Nanobody variants against a FeoA-like protein

The target is a ferrous iron transporter FeoA-like domain-containing protein from Pseudomonadota.

Target sequence: MTSAAITTRLALSPDTLLLTALAPNRVTTIVGLTAAQGENNSSGLLQRLAELGFMAGETISVLRRGPGGREPIAVQVGDTVFALRRHEASCIQVKALT

Starting nanobody (VHH), numbered sequentially along the chain: QVQLVESGGGLVQAGGSLRLSCAASGFTSDLEAMAWFRRAPGKEREFVAAIILSMGLTFYTDSVKGRFTISRDHAKNTVSLQMNSLRPEDTAVYYCAAGRVARISRREEYYDYWGQGTRVTVSA

All structures and effects described here come from computation, and none was measured by experiment.

When Val101→Met is put into the binder, predicted affinity falls relative to the starting design, which serves as the reference until a variant betters it. Val101, in CDR3, rests against Leu52 in a helix of the target. With methionine the binder cannot be placed reliably, so it is only an inference that a longer, more flexible chain suits this spot less well. Valine stays.

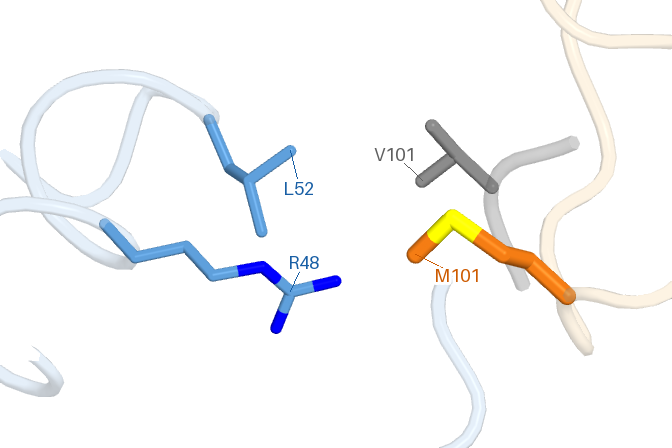
Val101→Met beside target Arg48 and Leu52, with the old side chain in gray, the new one in orange and target residues in blue. Only one of the repeated predictions is pictured each time, with dashes for its possible hydrogen bonds; only those that persist from model to model count as bonds in the text.

For the binder carrying Phe59→Trp/Arg107→Leu, the modelled association is about on par with the reference. In CDR2, Phe59 contacts target Leu63 and Val81, whereas tryptophan lies against Gln76, Asp79, Thr80 and Val81. In CDR3, leucine still touches target Asp79 but cannot form the salt bridge that Arg107 makes. Binder Ser105 and Arg106 gain hydrogen bonds to the Asp79 backbone, and binder Ile104 gains contact with Val81. Gains and losses may cancel, and neither swap is kept.

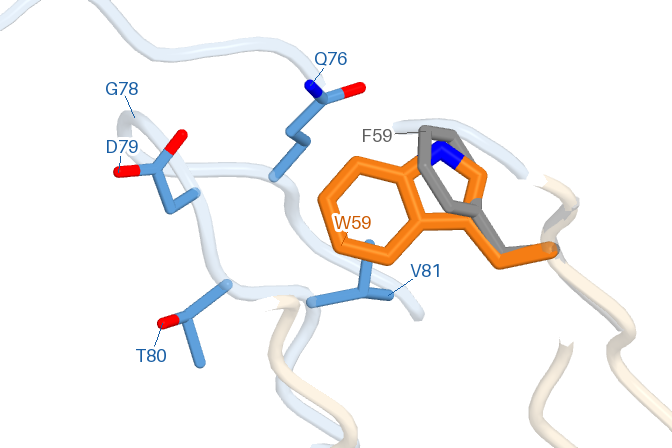
Phe59→Trp with target Gln76, Asp79, Thr80 and Val81, the old binder laid onto the new pose.

Predicted binding with Ile52→Leu improves. The binder's Ile52, in CDR2, sits against Ala83 on a target strand, while leucine only grazes Val81, Phe82 and Ala83. Moving the branch point one carbon away from the backbone may let the side chain settle more comfortably along the strand, although such light contacts do not clearly explain the gain. This variant becomes the reference.

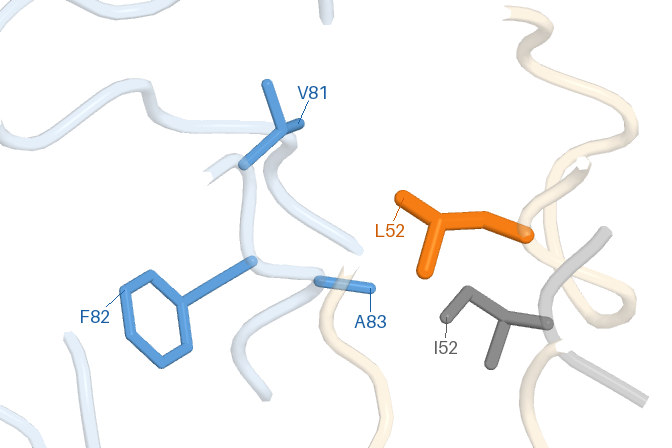
Binder Ile52→Leu beside target Val81, Phe82 and Ala83.

One would expect the Met55→Ile variant to bind more weakly than the reference. Met55, in CDR2, makes a backbone hydrogen bond to target Arg64 and lies against Arg64, Arg65, Pro72, Ala74 and Ala83. Isoleucine adds Gly66 but loses the hydrogen bond and both alanines, and the salt bridge from binder Arg107 to target Asp79 also disappears. The shorter, branched chain probably cannot span the same surface. Methionine is retained.

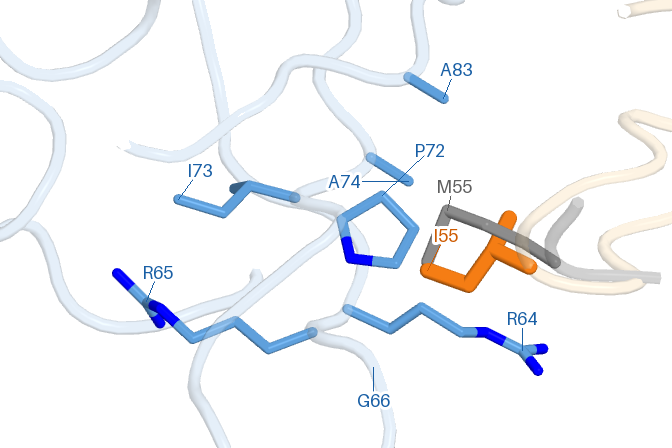
Met55→Ile among target Arg64, Arg65, Gly66, Pro72, Ala74 and Ala83.

Putting Ala102→Tyr into the binder lowers predicted affinity sharply. Ala102, in CDR3, nestles against target Ala83, and their backbones share a hydrogen bond. The tyrosine variant yields no dependable binding geometry. Backbone pairing holds two chains close together, so there is probably room for a methyl group here but not for an aromatic ring. The swap is dropped.

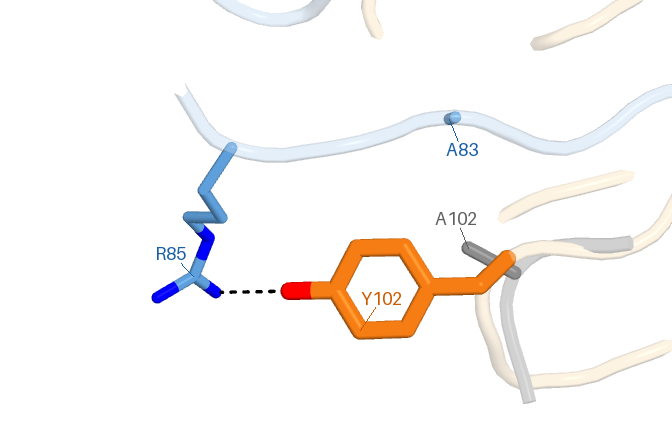
Ala102→Tyr beside target Ala83 and Arg85.

For the binder carrying Met55→Val, the computed association is strongly disfavored relative to the reference. The broad contact of Met55, extending from target Arg64 to Ala83, gives way to a complex too uncertain to interpret. Valine is branched like isoleucine and shorter still, so the result is consistent with a need for reach as well as hydrophobicity. The reference is unchanged.

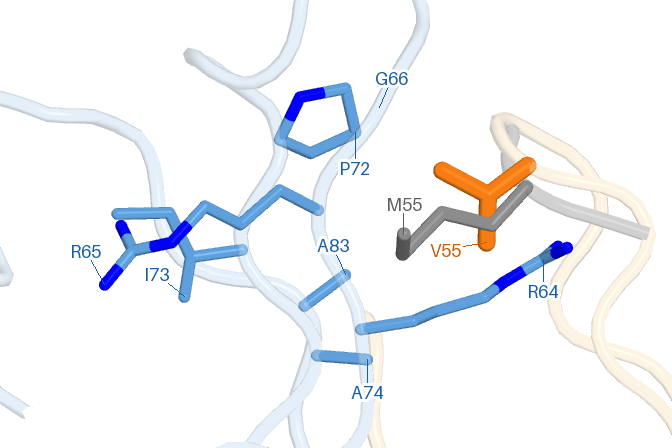
Met55→Val among target Arg64, Arg65, Pro72, Ala74 and Ala83.

Binding with Gly56→Asp/Val101→Ile is predicted to improve. In the reference, binder Val101 only brushes target Arg48 and Leu52, whereas isoleucine, one carbon larger, sits properly against that leucine. In CDR2, Gly56 skims target Arg64, and the aspartate replacing it makes no consistent contact. Better hydrophobic packing at position 101 is a plausible cause, but the paired swaps cannot be credited separately. Both enter the reference, joining Ile52→Leu.

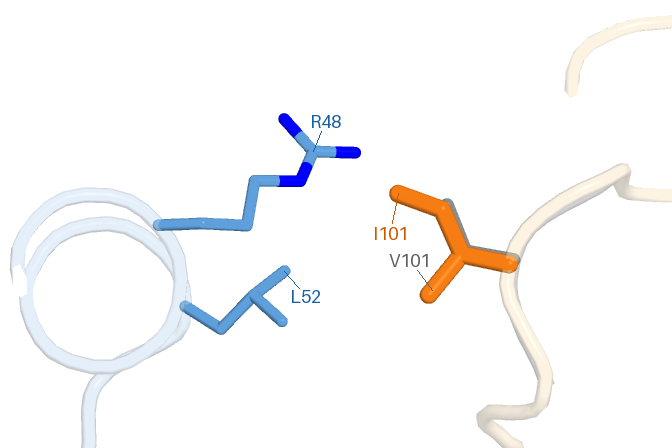
Val101→Ile beside target Arg48 and Leu52.

The Met55→Tyr variant is expected to bind far more weakly than the reference. Methionine here lies across target Arg64, Arg65, Pro72, Ala74 and Ala83, while the tyrosine variant has no well-defined position on the target. Tyrosine has ample length, which suggests that shape matters too: a rigid, flat ring may not follow a surface that a slender chain can. The swap is not kept.

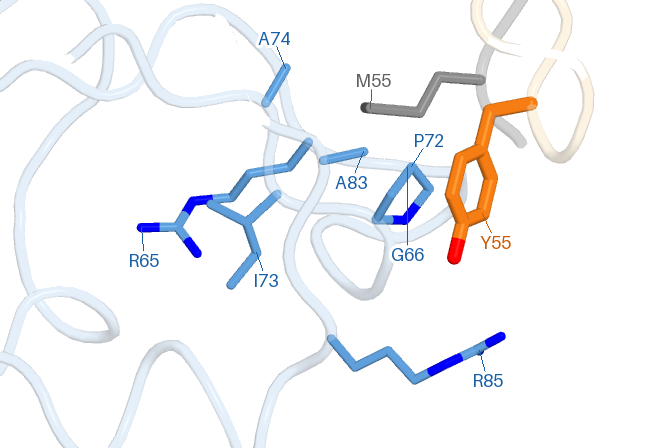
Met55→Tyr among target Arg65, Pro72, Ala74, Ala83 and Arg85.

When Leu52→Tyr/Ile104→Gln is put into the binder, computed affinity falls steeply. In the reference, the binder's Leu52 contacts target Ala83, and Ile104 in CDR3 pairs its backbone with that of target Val81. The variant cannot be positioned with confidence. One swap adds bulk and the other adds polarity beside the same nonpolar stretch of strand, so either or both could be responsible. Neither is carried forward.

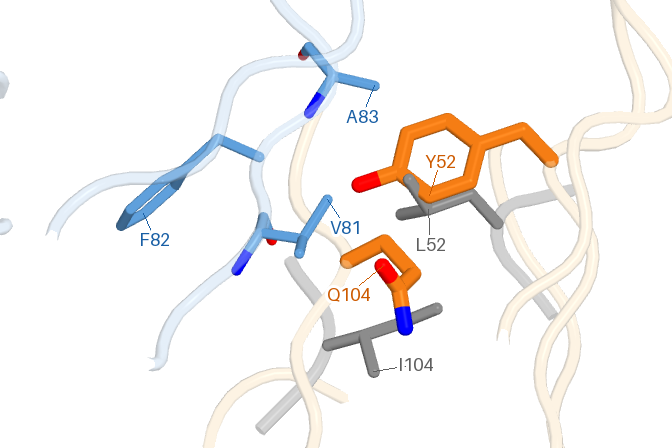
Binder Leu52→Tyr/Ile104→Gln along target Val81, Phe82 and Ala83.

For the binder carrying Glu32→Gln/Arg103→Ile, the predicted association is much less favorable than for the reference. Position 32, in CDR1, has no lasting contact with either residue in place, and isoleucine at 103, in CDR3, touches target Phe82 as arginine does. Elsewhere, binder Ser105 gains a hydrogen bond to target Thr80, but Met55 loses target Ala83 and Ile101 loses target Leu52. These losses suggest a shift in how the binder sits, though they do not show which swap causes it. Both are discarded.

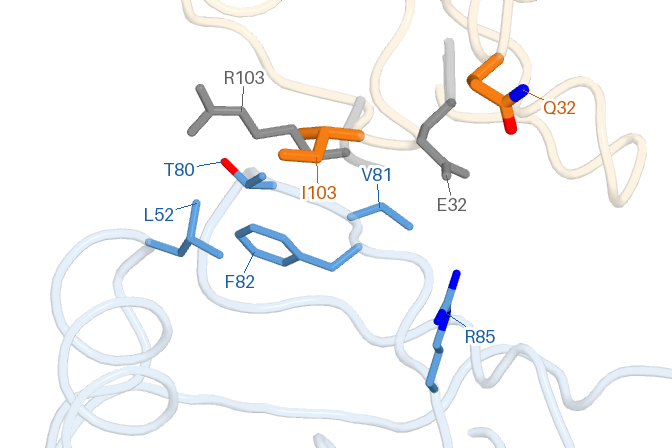
Glu32→Gln/Arg103→Ile with target Leu52, Thr80, Phe82 and Arg85.

Modelled binding with Met55→Gln worsens greatly. No trustworthy complex emerges to compare with the methionine contacts. Glutamine resembles methionine in length and flexibility but ends in a polar amide, which would presumably be costly to bury against target Pro72, Ala74 and Ala83. Reach alone therefore seems insufficient, and Met55 stays.

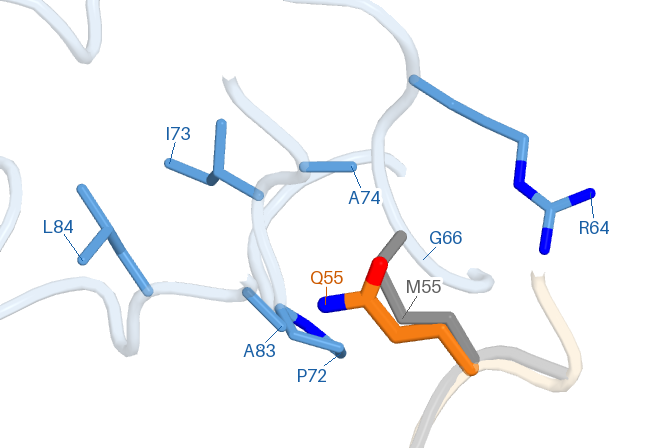
Met55→Gln near target Arg64, Pro72, Ala74 and Ala83, the variant laid onto the earlier design's pose.

One would expect the Glu32→Lys/Ile101→Leu variant to bind less tightly than the reference. Binder position 32 still makes no regular contact after its charge is reversed. Leucine at 101 keeps only a glancing contact with target Leu52, where isoleucine fits closely, and binder Met55 loses target Ala83. Isoleucine's branching may suit the helix better, although a longer-range effect of the charge cannot be excluded. The reference stands.

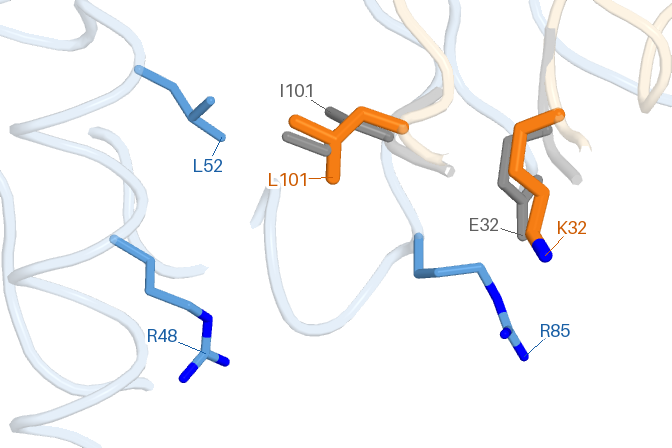
Glu32→Lys/Ile101→Leu with target Arg48, Leu52 and Arg85.

Introducing Ile101→Val/Arg103→Val lowers the binder's predicted affinity. Valine at 101 no longer holds contact with target Leu52, valine at 103 still meets target Phe82, and binder Met55 again parts from target Ala83. Shortening two CDR3 side chains plausibly loosens the fit, but this variant does not apportion the loss between them. Neither swap is kept.

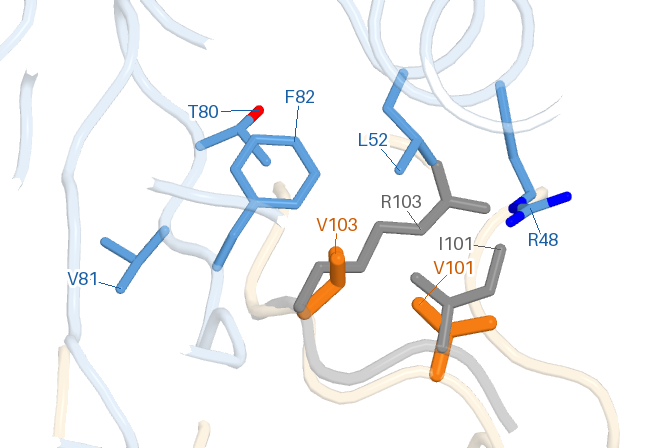
Ile101→Val/Arg103→Val with target Arg48, Leu52, Thr80 and Phe82.

For the binder carrying Ile104→Lys, the modelled association is heavily disfavored relative to the reference. Ile104 forms a backbone hydrogen bond with target Val81, and with lysine no reliable binding mode is found. Lysine has the same backbone groups, so the side chain evidently matters. A nonpolar, β-branched residue may favor the extended shape needed for pairing and suit the neighboring valine better than a charge does. Isoleucine remains.

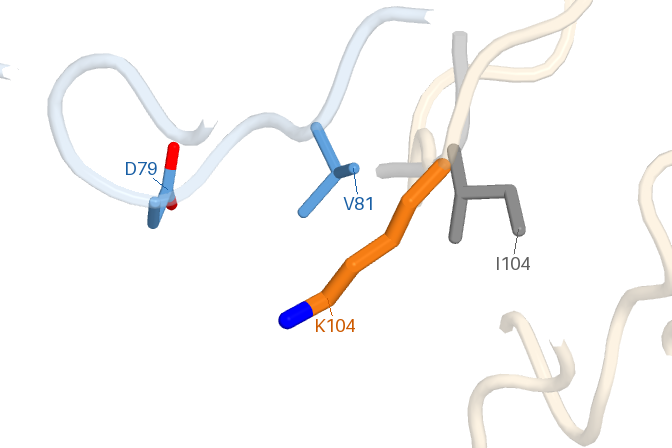
Ile104→Lys beside target Asp79 and Val81.

Predicted binding with Tyr110→Phe holds at about the reference level. Either ring at this CDR3 position leans on target Thr80, suggesting that the tyrosine hydroxyl adds little to the contact. With no clear gain, the reference keeps Tyr110.

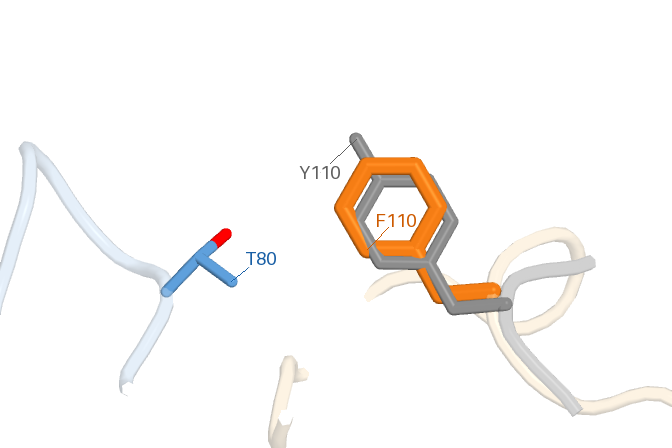
Tyr110→Phe beside target Thr80.

The Leu57→Tyr variant is expected to bind more tightly than the reference. Leu57, in CDR2, contacts only target Arg64, whereas tyrosine spreads over Leu63, Arg64, Ala74 and Val81. The binder's Leu52 and Ile104 also gain contact with target Val81, and Met55 with target Ile73, while binder Phe59 gives up Leu63 and Val81. The new ring appears to take over this largely nonpolar patch and help its neighbors close in. This variant becomes the reference.

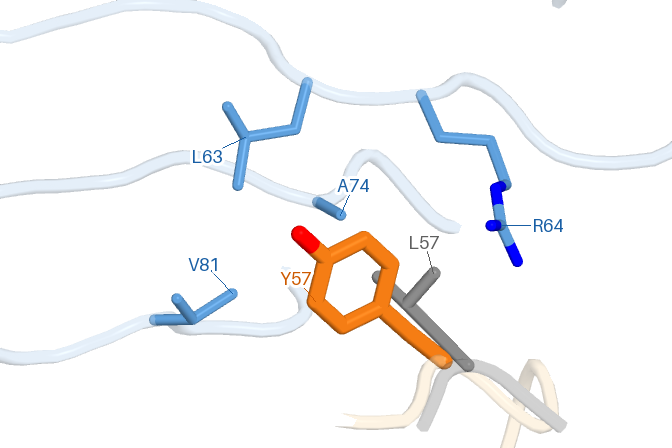
Leu57→Tyr with target Leu63, Arg64, Ala74 and Val81.

When Asp30→Ser is put into the binder, computed affinity stays about the same. Neither residue at this CDR1 position engages the target consistently, which probably explains why removing the negative charge matters so little. The swap is not carried forward.

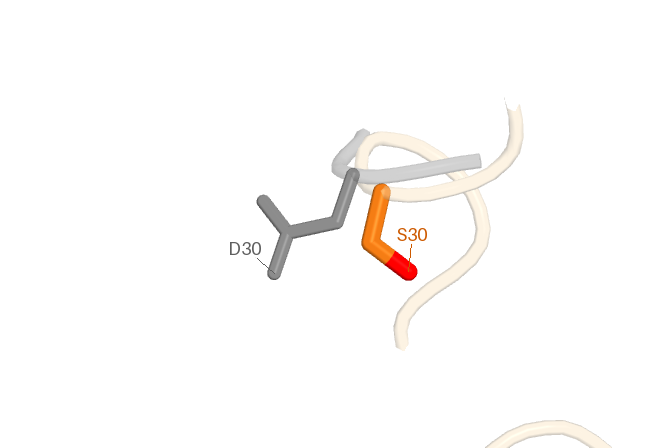
Asp30→Ser, with no target residue close enough to be drawn.

For the binder carrying Tyr57→Val/Ala102→Tyr, the predicted association is far less favorable than for the reference. The variant removes the ring that covers target Leu63, Arg64, Ala74 and Val81, and adds bulk where Ala102 pairs with target Ala83. Its placement on the target is unresolved. Ala102→Tyr alone causes a large predicted loss in an earlier reference and may suffice here, so the cost of valine at 57 is unknown. Both swaps are dropped.

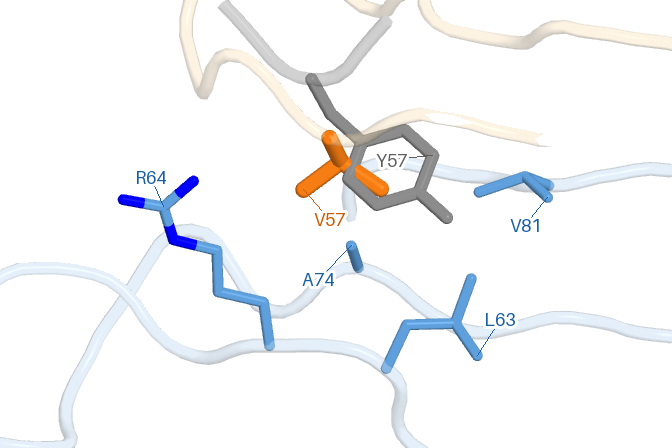
Tyr57→Val with target Leu63, Arg64, Ala74 and Val81.

Binding with Arg103→Val is predicted to worsen. Arg103 lies along target Thr80 and Phe82, whereas valine reaches only Phe82. Binder Tyr110 gains contact with Phe82 and a hydrogen bond to the backbone of target Leu52, but CDR2 loosens: the binder's Leu52, Met55 and Tyr57 lose target Val81, Ile73 and Ala74, respectively. The long arginine side chain may help seat both loops together, a reading consistent with the paired variants that replace it. Arg103 is retained.

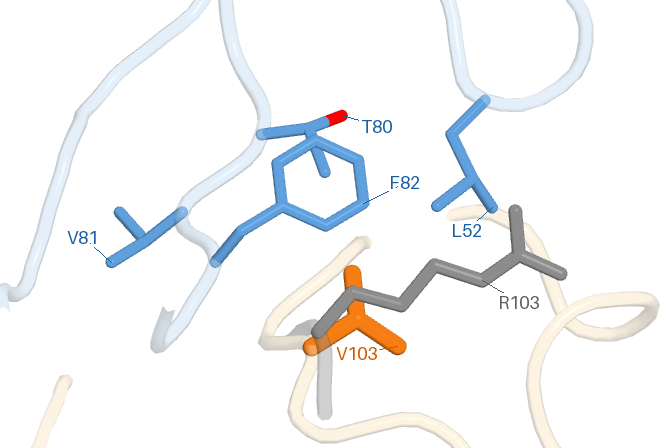
Arg103→Val with target Leu52, Thr80, Val81 and Phe82.

The best design of the series carries Ile52→Leu/Gly56→Asp/Leu57→Tyr/Val101→Ile. It is predicted to bind far better than the starting design, and its interface is modelled with confidence.

Final sequence: QVQLVESGGGLVQAGGSLRLSCAASGFTSDLEAMAWFRRAPGKEREFVAAILLSMDYTFYTDSVKGRFTISRDHAKNTVSLQMNSLRPEDTAVYYCAAGRIARISRREEYYDYWGQGTRVTVSA

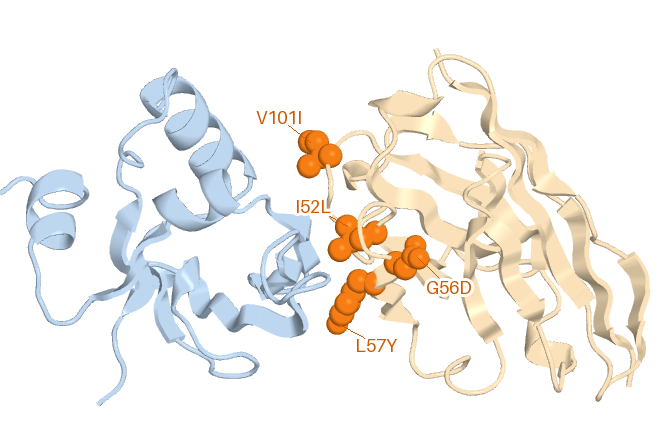
The whole final complex, with the target in pale blue, the binder in pale orange and the side chains that differ from the start as orange spheres.

The predictions favor a binder whose CDR3 pairs with the target strand from Thr80 to Ala83. Binder Ala102 and Ile104 supply the backbone hydrogen bonds, and the preference appears to be for a small side chain at 102 and a nonpolar, β-branched one at 104. Isoleucine is the best-supported choice at 101, against target Leu52, although its gain is seen only together with Asp56. The long arginine at 103 covers target Thr80 and Phe82, and either tyrosine or phenylalanine serves at 110. Binder Arg107 forms a salt bridge with target Asp79, which can be given up at little predicted cost when Phe59→Trp accompanies the change.

In CDR2, the predictions favor close, largely nonpolar coverage of the adjoining surface: leucine at 52 against target Val81 and Ala83, a long, flexible methionine at 55 extending from target Arg64 over Pro72 to Ala83, and an aromatic tyrosine at 57 across target Leu63, Arg64, Ala74 and Val81. CDR1 positions 30 and 32 show no stable contact. The changes to avoid, as modelled, are branched, aromatic or polar replacements for Met55, methionine at 101, a bulky ring at 102, a short branched residue at 103, and a charged or possibly just polar side chain at 104.